The starting design is a 63-residue minibinder with two helices, set against a bacterial transcriptional regulator of the MarR family.

Target sequence: MEKDQKLDAVLFFIIEKVHKAARRHSQEEFYKAGYDITLDQWLVLKKIYDADKINQNELAEALFKDKASITRILNLLLTKKLVKKTEDTDKRAFNLSLTPTGKQFYADLLIIVNKLRKQYTESISGAEQAELKKLLSKILDNIK

Starting binder: DDLLERLERLARELDEEADRVFEAAGDSDDPAVAKYIVALMNAKSKVRYARREVKEARERARQ

In silico complex, binder last:
Amino acid sequence: MEKDQKLDAVLFFIIEKVHKAARRHSQEEFYKAGYDITLDQWLVLKKIYDADKINQNELAEALFKDKASITRILNLLLTKKLVKKTEDTDKRAFNLSLTPTGKQFYADLLIIVNKLRKQYTESISGAEQAELKKLLSKILDNIK
Amino acid sequence: DDLLERLERLARELDEEADRVFEAAGDSDDPAVAKYIVALMNAKSKVRYARREVKEARERARQ
């Protein structure tokens, strides 16, 4: 029987720890700075901002989330008046965009997100970050 | 009134003001209005964060 690595040396466990640690830390930093929003809600805001218009199915696919999870996040963002439904010729799917308040909220929060990204990658060069992204993308392609 | 309840009430008042400003703006794209609404939302969240810190400090003092 071939011996396996200890858990702390397993590549995918290291990735999971980084993801969970960054998620936990960023959510607390958002709250401390006055942004009552989860990381998942931030990712939805960012995707809507980047796409300018996007429907719920496209959001679910882009964020690797089921439709029910996206619906719950969107309802919270709609209640906060950060997103709005826009015209759509397909009555079963609504396009989404940011409100003027949502755009300002996104822009302000992005400042904090960029500060945290810089903090999390301290002592990691731009070339190292680019290589890490490339390697992670290869892993993702192998899994698809 | 308990201090935690007063802080929560203040947070609700900030939320209500943001809603009033949002409704009064209607379809306006005015950036100054958007900035004011976001500032109210941030103030509300900071009040709730302070409330959480007080609540946790009380719980530690009871132990």

The binder's second helix makes most of the contacts. Its Val38 and Met41 pack against target Phe105, Ser45 and Lys46 lie over target Gly34, Tyr49 rests on target Tyr31 and Lys32, and Arg52 pairs with target Glu28. From the first helix, Asp19 and Phe22 meet target Lys81. All structures and binding outcomes here are predictions, with no affinity measurements behind them.

What does N42R do to the starting design?

Result: Predicted affinity increases. Binder Asn42 only packs against target Tyr35. Arginine keeps that contact, reaches target Gly34, and hydrogen-bonds to Tyr35 and the Ala33 backbone. Its length and hydrogen-bond donors probably suit this stretch of the target. The edit is kept.

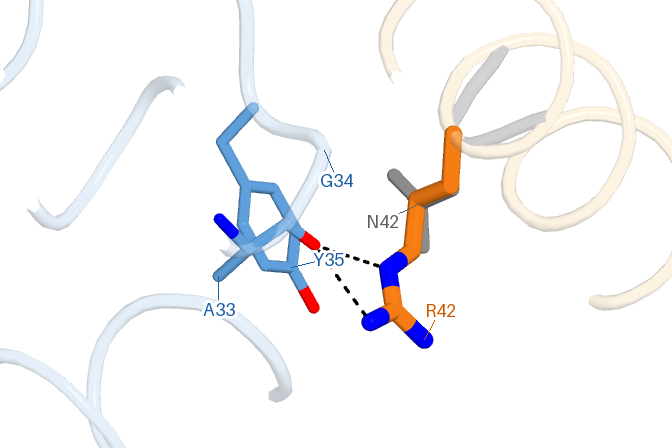
N42R beside target Ala33, Gly34 and Tyr35, with the old side chain gray, the new one orange and target residues blue. In every panel, a dashed line is a polar contact in that particular model; some don't hold up in repeat predictions, and the text doesn't count them.

How does F22R+M41Q+R52Q compare with the best design so far?

Result: This mutant is a far poorer predicted binder and is dropped. Binder Phe22 loses its known footing on target Lys81, Met41 on Leu82 and Phe105, and Arg52 on Glu28 and Tyr31, in the sense that the mutant cannot be placed reliably at all. Lost nonpolar packing and a lost charge pair are plausible causes, but the edits cannot be separated.

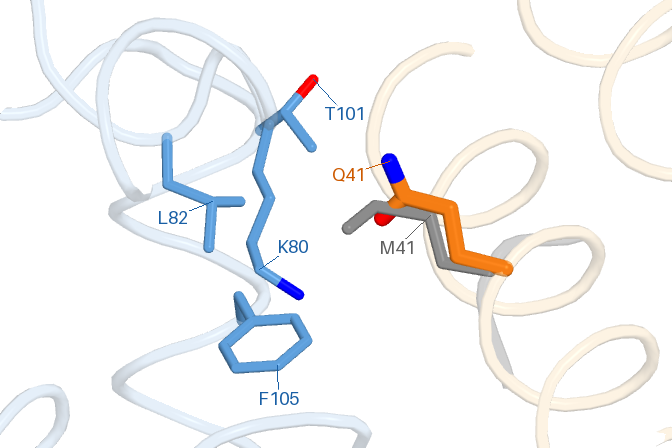
M41Q with target Lys80, Leu82, Thr101 and Phe105.

What happens with S45G?

Result: The edit is predicted to improve binding. Binder Ser45 hydrogen-bonds to the backbone of target Gly34, whereas glycine only grazes Gly34 and Tyr31. Nearby, binder Tyr49 gains a hydrogen bond to target Glu28, Lys46 shifts from target Gly34 to Ala33, and Arg52 leaves target Tyr31. Removing the side chain may let the helix settle more comfortably against the loop. Gly45 is carried forward.

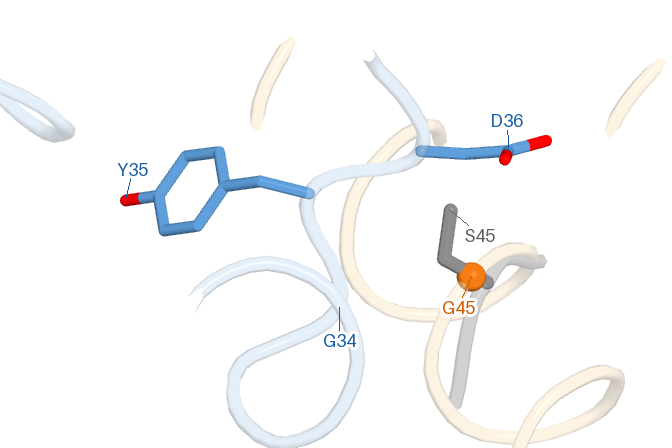
S45G next to target Gly34, Tyr35 and Asp36.

What comes of A34N+K44R+E53K?

Result: The combination is computed to be favorable, and all three edits stay. Where binder Ala34 only brushes target Pro100, Thr101 and Gln104, asparagine packs against them and hydrogen-bonds to Thr101's side chain and backbone. Positions 44 and 53, previously without steady contacts, form salt bridges: Arg44 with target Asp36, despite the like charge of nearby Lys80, and Lys53 with target Glu28. Binder Phe22 also reaches target Thr101, and Asp27 pairs with target Lys84. No single edit can take the credit.

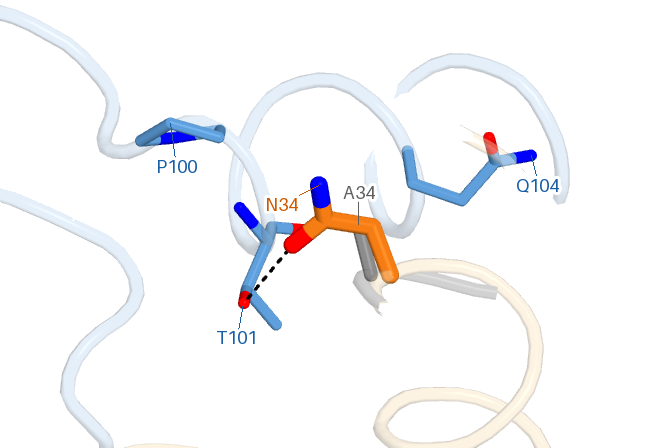
A34N with target Pro100, Thr101 and Gln104.

Does D2E make a difference?

Result: Predicted affinity is essentially unchanged, and the edit is not kept. Neither acidic residue at binder position 2 makes steady contact with the target.

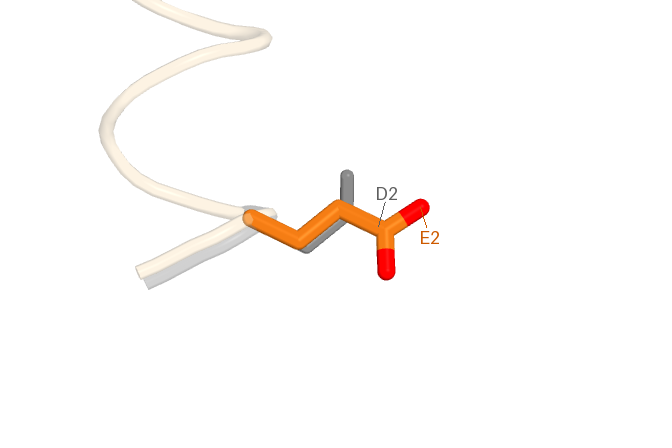
D2E, with no target residue near enough to draw.

How does F22H+N34A+R44K fare?

Result: It is about as good a predicted binder as the best design so far, which stands. Binder His22 still packs on target Lys81 but misses Thr101, Ala34 gives up the hydrogen bonds to Thr101, and Lys44 loses the pairing with target Asp36. Salt bridges from binder Glu23 to target Lys81 and from Asp27 to target Lys84 also disappear. The contacts do not explain why these losses cost so little.

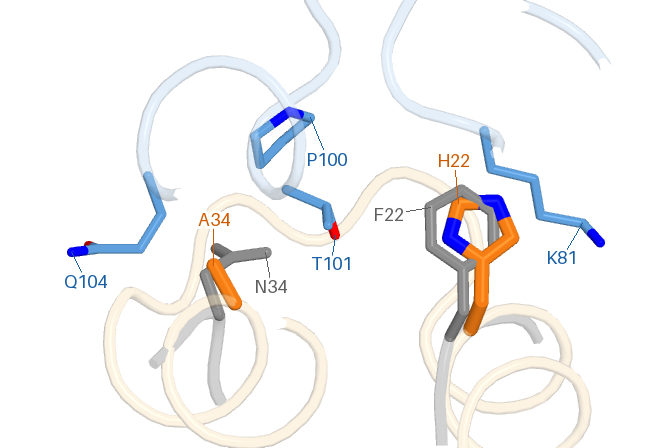
N34A and F22H with target Lys81, Pro100, Thr101 and Gln104.

What about R62Q?

Result: The edit is computed to be neutral and is left out. Binder position 62, near the chain's end, has no steady hold on the target as either arginine or glutamine.

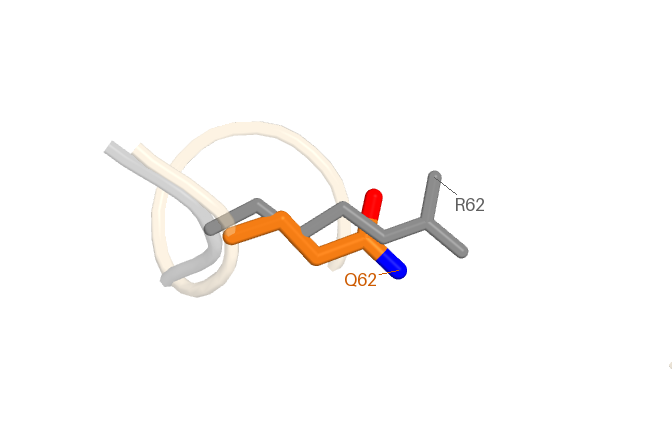
R62Q, with no target residue within drawing range.

What is the effect of F22D?

Result: Predicted affinity decreases, so Phe22 stays. Aspartate replaces the ring's packing on target Lys81 and Thr101 with a salt bridge to Lys81. The binder also loses Asn34's hydrogen bonds to Thr101 and Asp27's pairing with target Lys84. Since histidine is tolerated in an earlier combination, a ring may fit here better than a short, charged side chain.

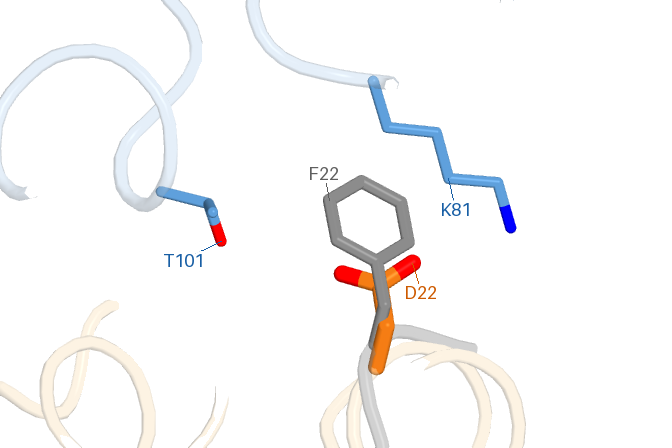
F22D beside target Lys81 and Thr101.

How does N34T affect the design?

Result: It is predicted to impair binding and is discarded. Binder Thr34 packs on target Pro100 and Gln104 but lacks asparagine's contacts with Thr101. The Phe22 contact with Thr101 and the binder's salt bridge to target Lys84 go too. The alanine mutant also lacks those contacts with little penalty, so threonine's branched shape may contribute.

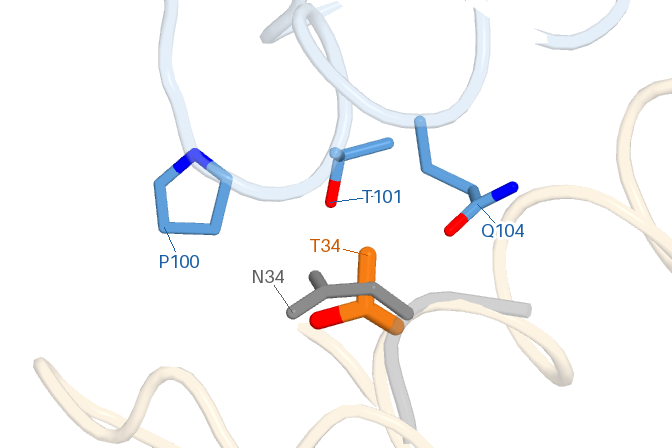
N34T with target Pro100, Thr101 and Gln104.

Where does K35S+I37Y+M41Q lead?

Result: This set is computed to be strongly unfavorable and is rejected. Binder Ser35 retains little of lysine's packing on target Gln104. Tyr37 touches target Thr101, as isoleucine does, and adds a hydrogen bond to the Lys80 backbone. Gln41 abandons methionine's place on target Leu82 and Phe105, only skimming Gly34. Salt bridges to target Lys81 and Lys84 are lost, as is Asn34's bond to the Thr101 backbone. Polar glutamine at a nonpolar patch is a likely culprit, though M41Q is never tested alone.

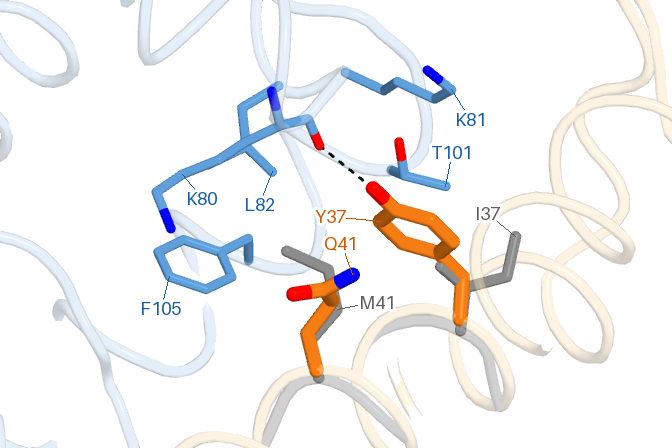
M41Q and I37Y with target Lys80, Lys81, Leu82, Thr101 and Phe105.

What follows from A25S+G45S+K53E?

Result: Predicted affinity decreases sharply, and none of the edits is adopted. Binder position 25 has no steady contact either way. Ser45 packs on target Gly34, which glycine merely grazes, and Glu53 loses lysine's salt bridge to target Glu28. Binder Arg42 also loses its hydrogen bond to target Tyr35, and Phe22 leaves target Thr101. Crowding at the loop would agree with the S45G result, and an acid near Glu28 may add repulsion.

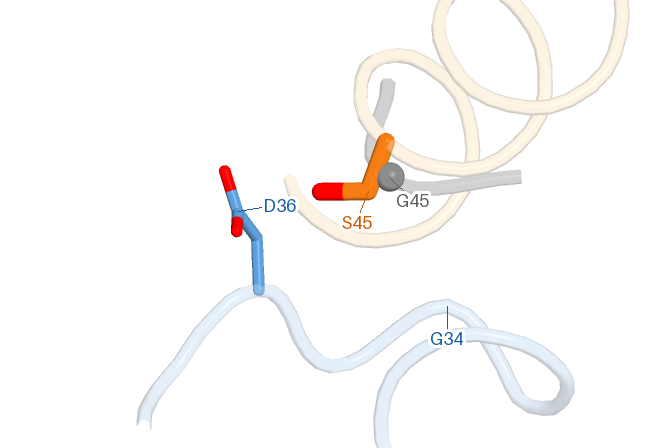
G45S next to target Gly34 and Asp36.

What does Y49S do?

Result: The mutant is a much poorer predicted binder, so Tyr49 remains. The binder's tyrosine packs across target Glu28, Tyr31 and Lys32 and hydrogen-bonds to Glu28, while serine only brushes Tyr31. Serine keeps a hydroxyl but apparently lacks the reach and surface to cover this face of the target helix.

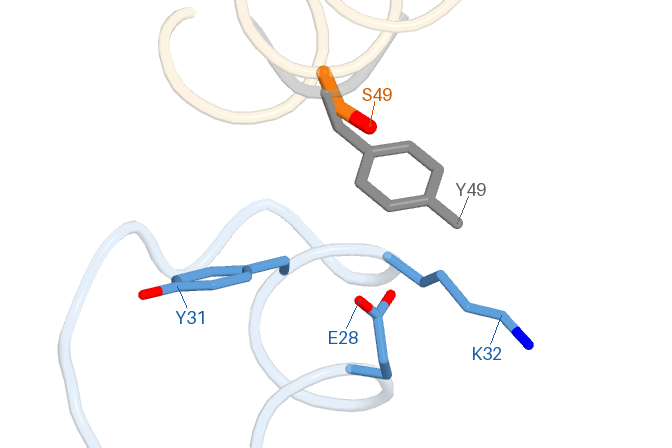
Y49S with target Glu28, Tyr31 and Lys32.

Does K53R change the picture?

Result: Predicted binding holds roughly level, and Lys53 is retained. Binder Arg53 keeps the positive charge but makes no steady contact in place of lysine's salt bridge to target Glu28. That bridge seems dispensable, perhaps because binder Arg52 also pairs with Glu28.

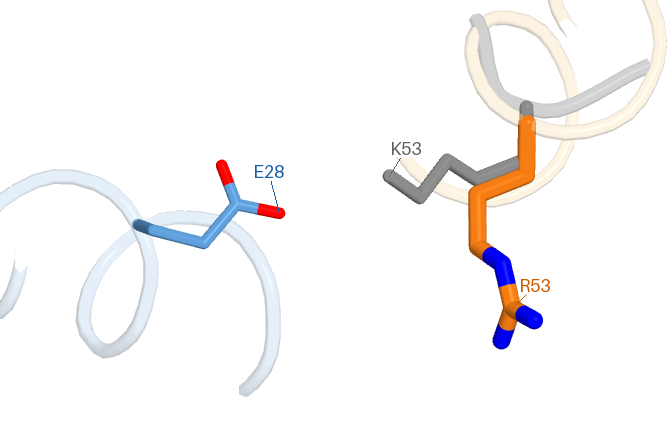
K53R near target Glu28.

How does E23V turn out?

Result: Predicted affinity hardly moves, and the edit is set aside. Binder Glu23 forms a salt bridge with target Lys81, whereas valine has no steady contact. Binder Asp19 also pairs with that lysine, which may make a second partner redundant.

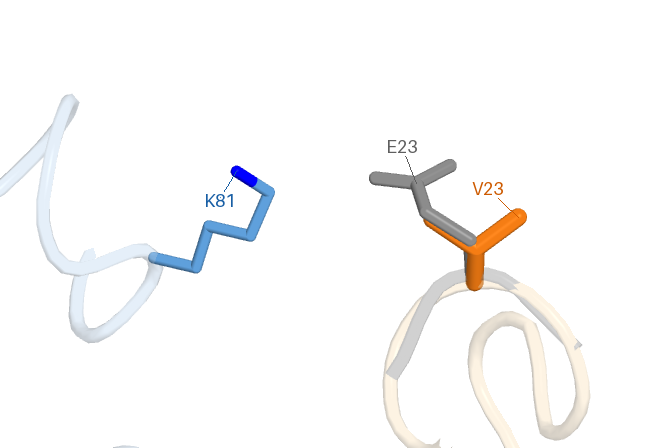
E23V near target Lys81.

What happens with N34F+Y49L+R52V?

Result: These edits are predicted to impair binding severely and are dropped. Binder Phe34 packs on target Pro100, Thr101 and Gln104 without asparagine's hydrogen bonds. Leu49 keeps only tyrosine's contact with target Lys32, and Val52 loses the salt bridge to target Glu28. Binder Phe22 and Asp27 lose target Thr101 and Lys84, respectively. Given Y49S, removing the tyrosine probably contributes, though its share is unknown.

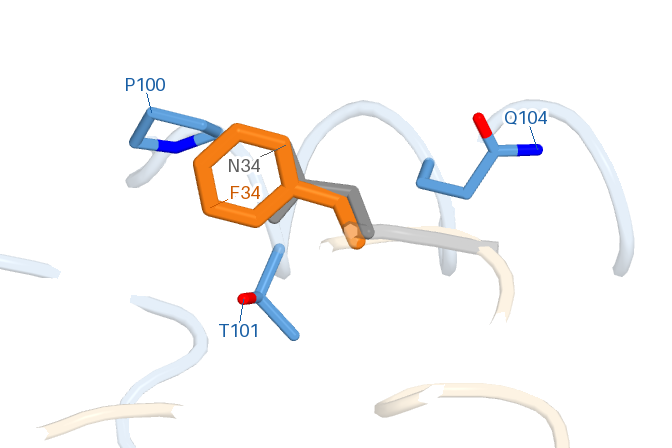
N34F with target Pro100, Thr101 and Gln104.

How does I37L+R44Y+G45N compare?

Result: The mutant is computed to be highly unfavorable and is not kept. Binder Leu37 has less contact with target Thr101 than isoleucine, and Tyr44 loses arginine's salt bridge to target Asp36. Asn45 fills glycine's space, packing on target Gly34 and Asp36 and hydrogen-bonding to the Gly34 backbone. Yet binder Arg48 loses Asp36, Glu23 loses target Lys81, and Tyr49 stops packing on target Glu28. A side chain at 45 may again displace the helix, although the other edits could share responsibility.

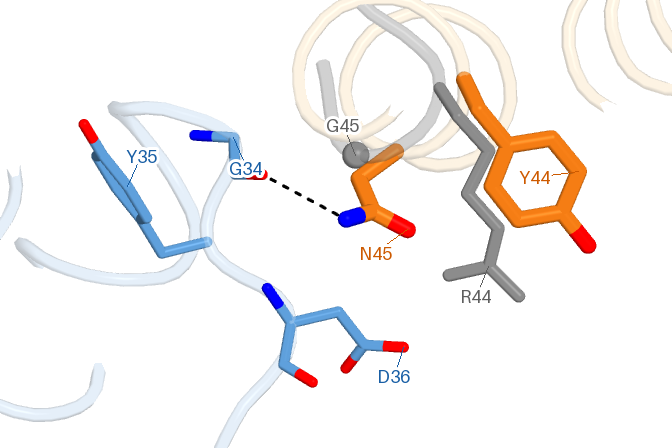
G45N and R44Y with target Gly34, Tyr35 and Asp36.

The best design overall carries A34N+N42R+K44R+S45G+E53K. It is a far better predicted binder than the start, and its interface is modelled with confidence.

Final binder: DDLLERLERLARELDEEADRVFEAAGDSDDPAVNKYIVALMRARGKVRYARRKVKEARERARQ

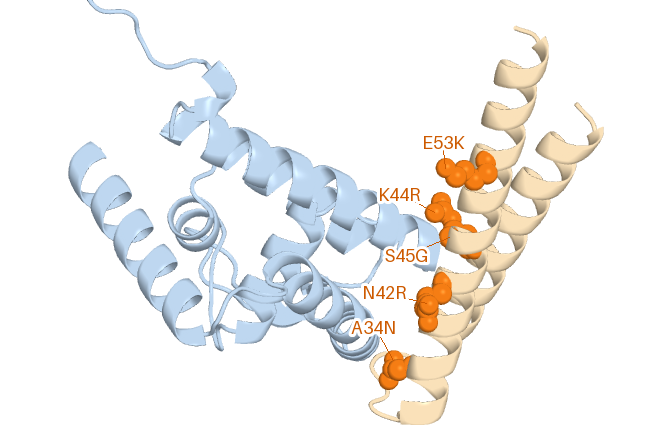
The final complex, with the target pale blue, the binder pale orange and side chains that differ from the start as orange spheres.

Against this target, the predictions favor a helix that fits closely over the Gly34 loop, with glycine at binder position 45 and arginine at 42 to hydrogen-bond to target Ala33 and Tyr35. They favor tyrosine at 49, covering target Glu28, Tyr31 and Lys32, and a ring at 22 against target Lys81. Asparagine suits position 34 beside target Thr101, although alanine is tolerated in one combination. On less direct evidence, positions 37, 38 and 41 should stay nonpolar against target Thr101, Phe105 and Leu82.

Positive residues at binder positions 44, 48, 52 and 53 complement target Asp36 and Glu28, while acids at 19, 23 and 27 complement target Lys81 and Lys84. Several of these salt bridges can be lost at little predicted cost. The predictions argue against shrinking Tyr49, adding a side chain at 45, placing aspartate at 22 or threonine at 34, and, more tentatively, making position 41 polar.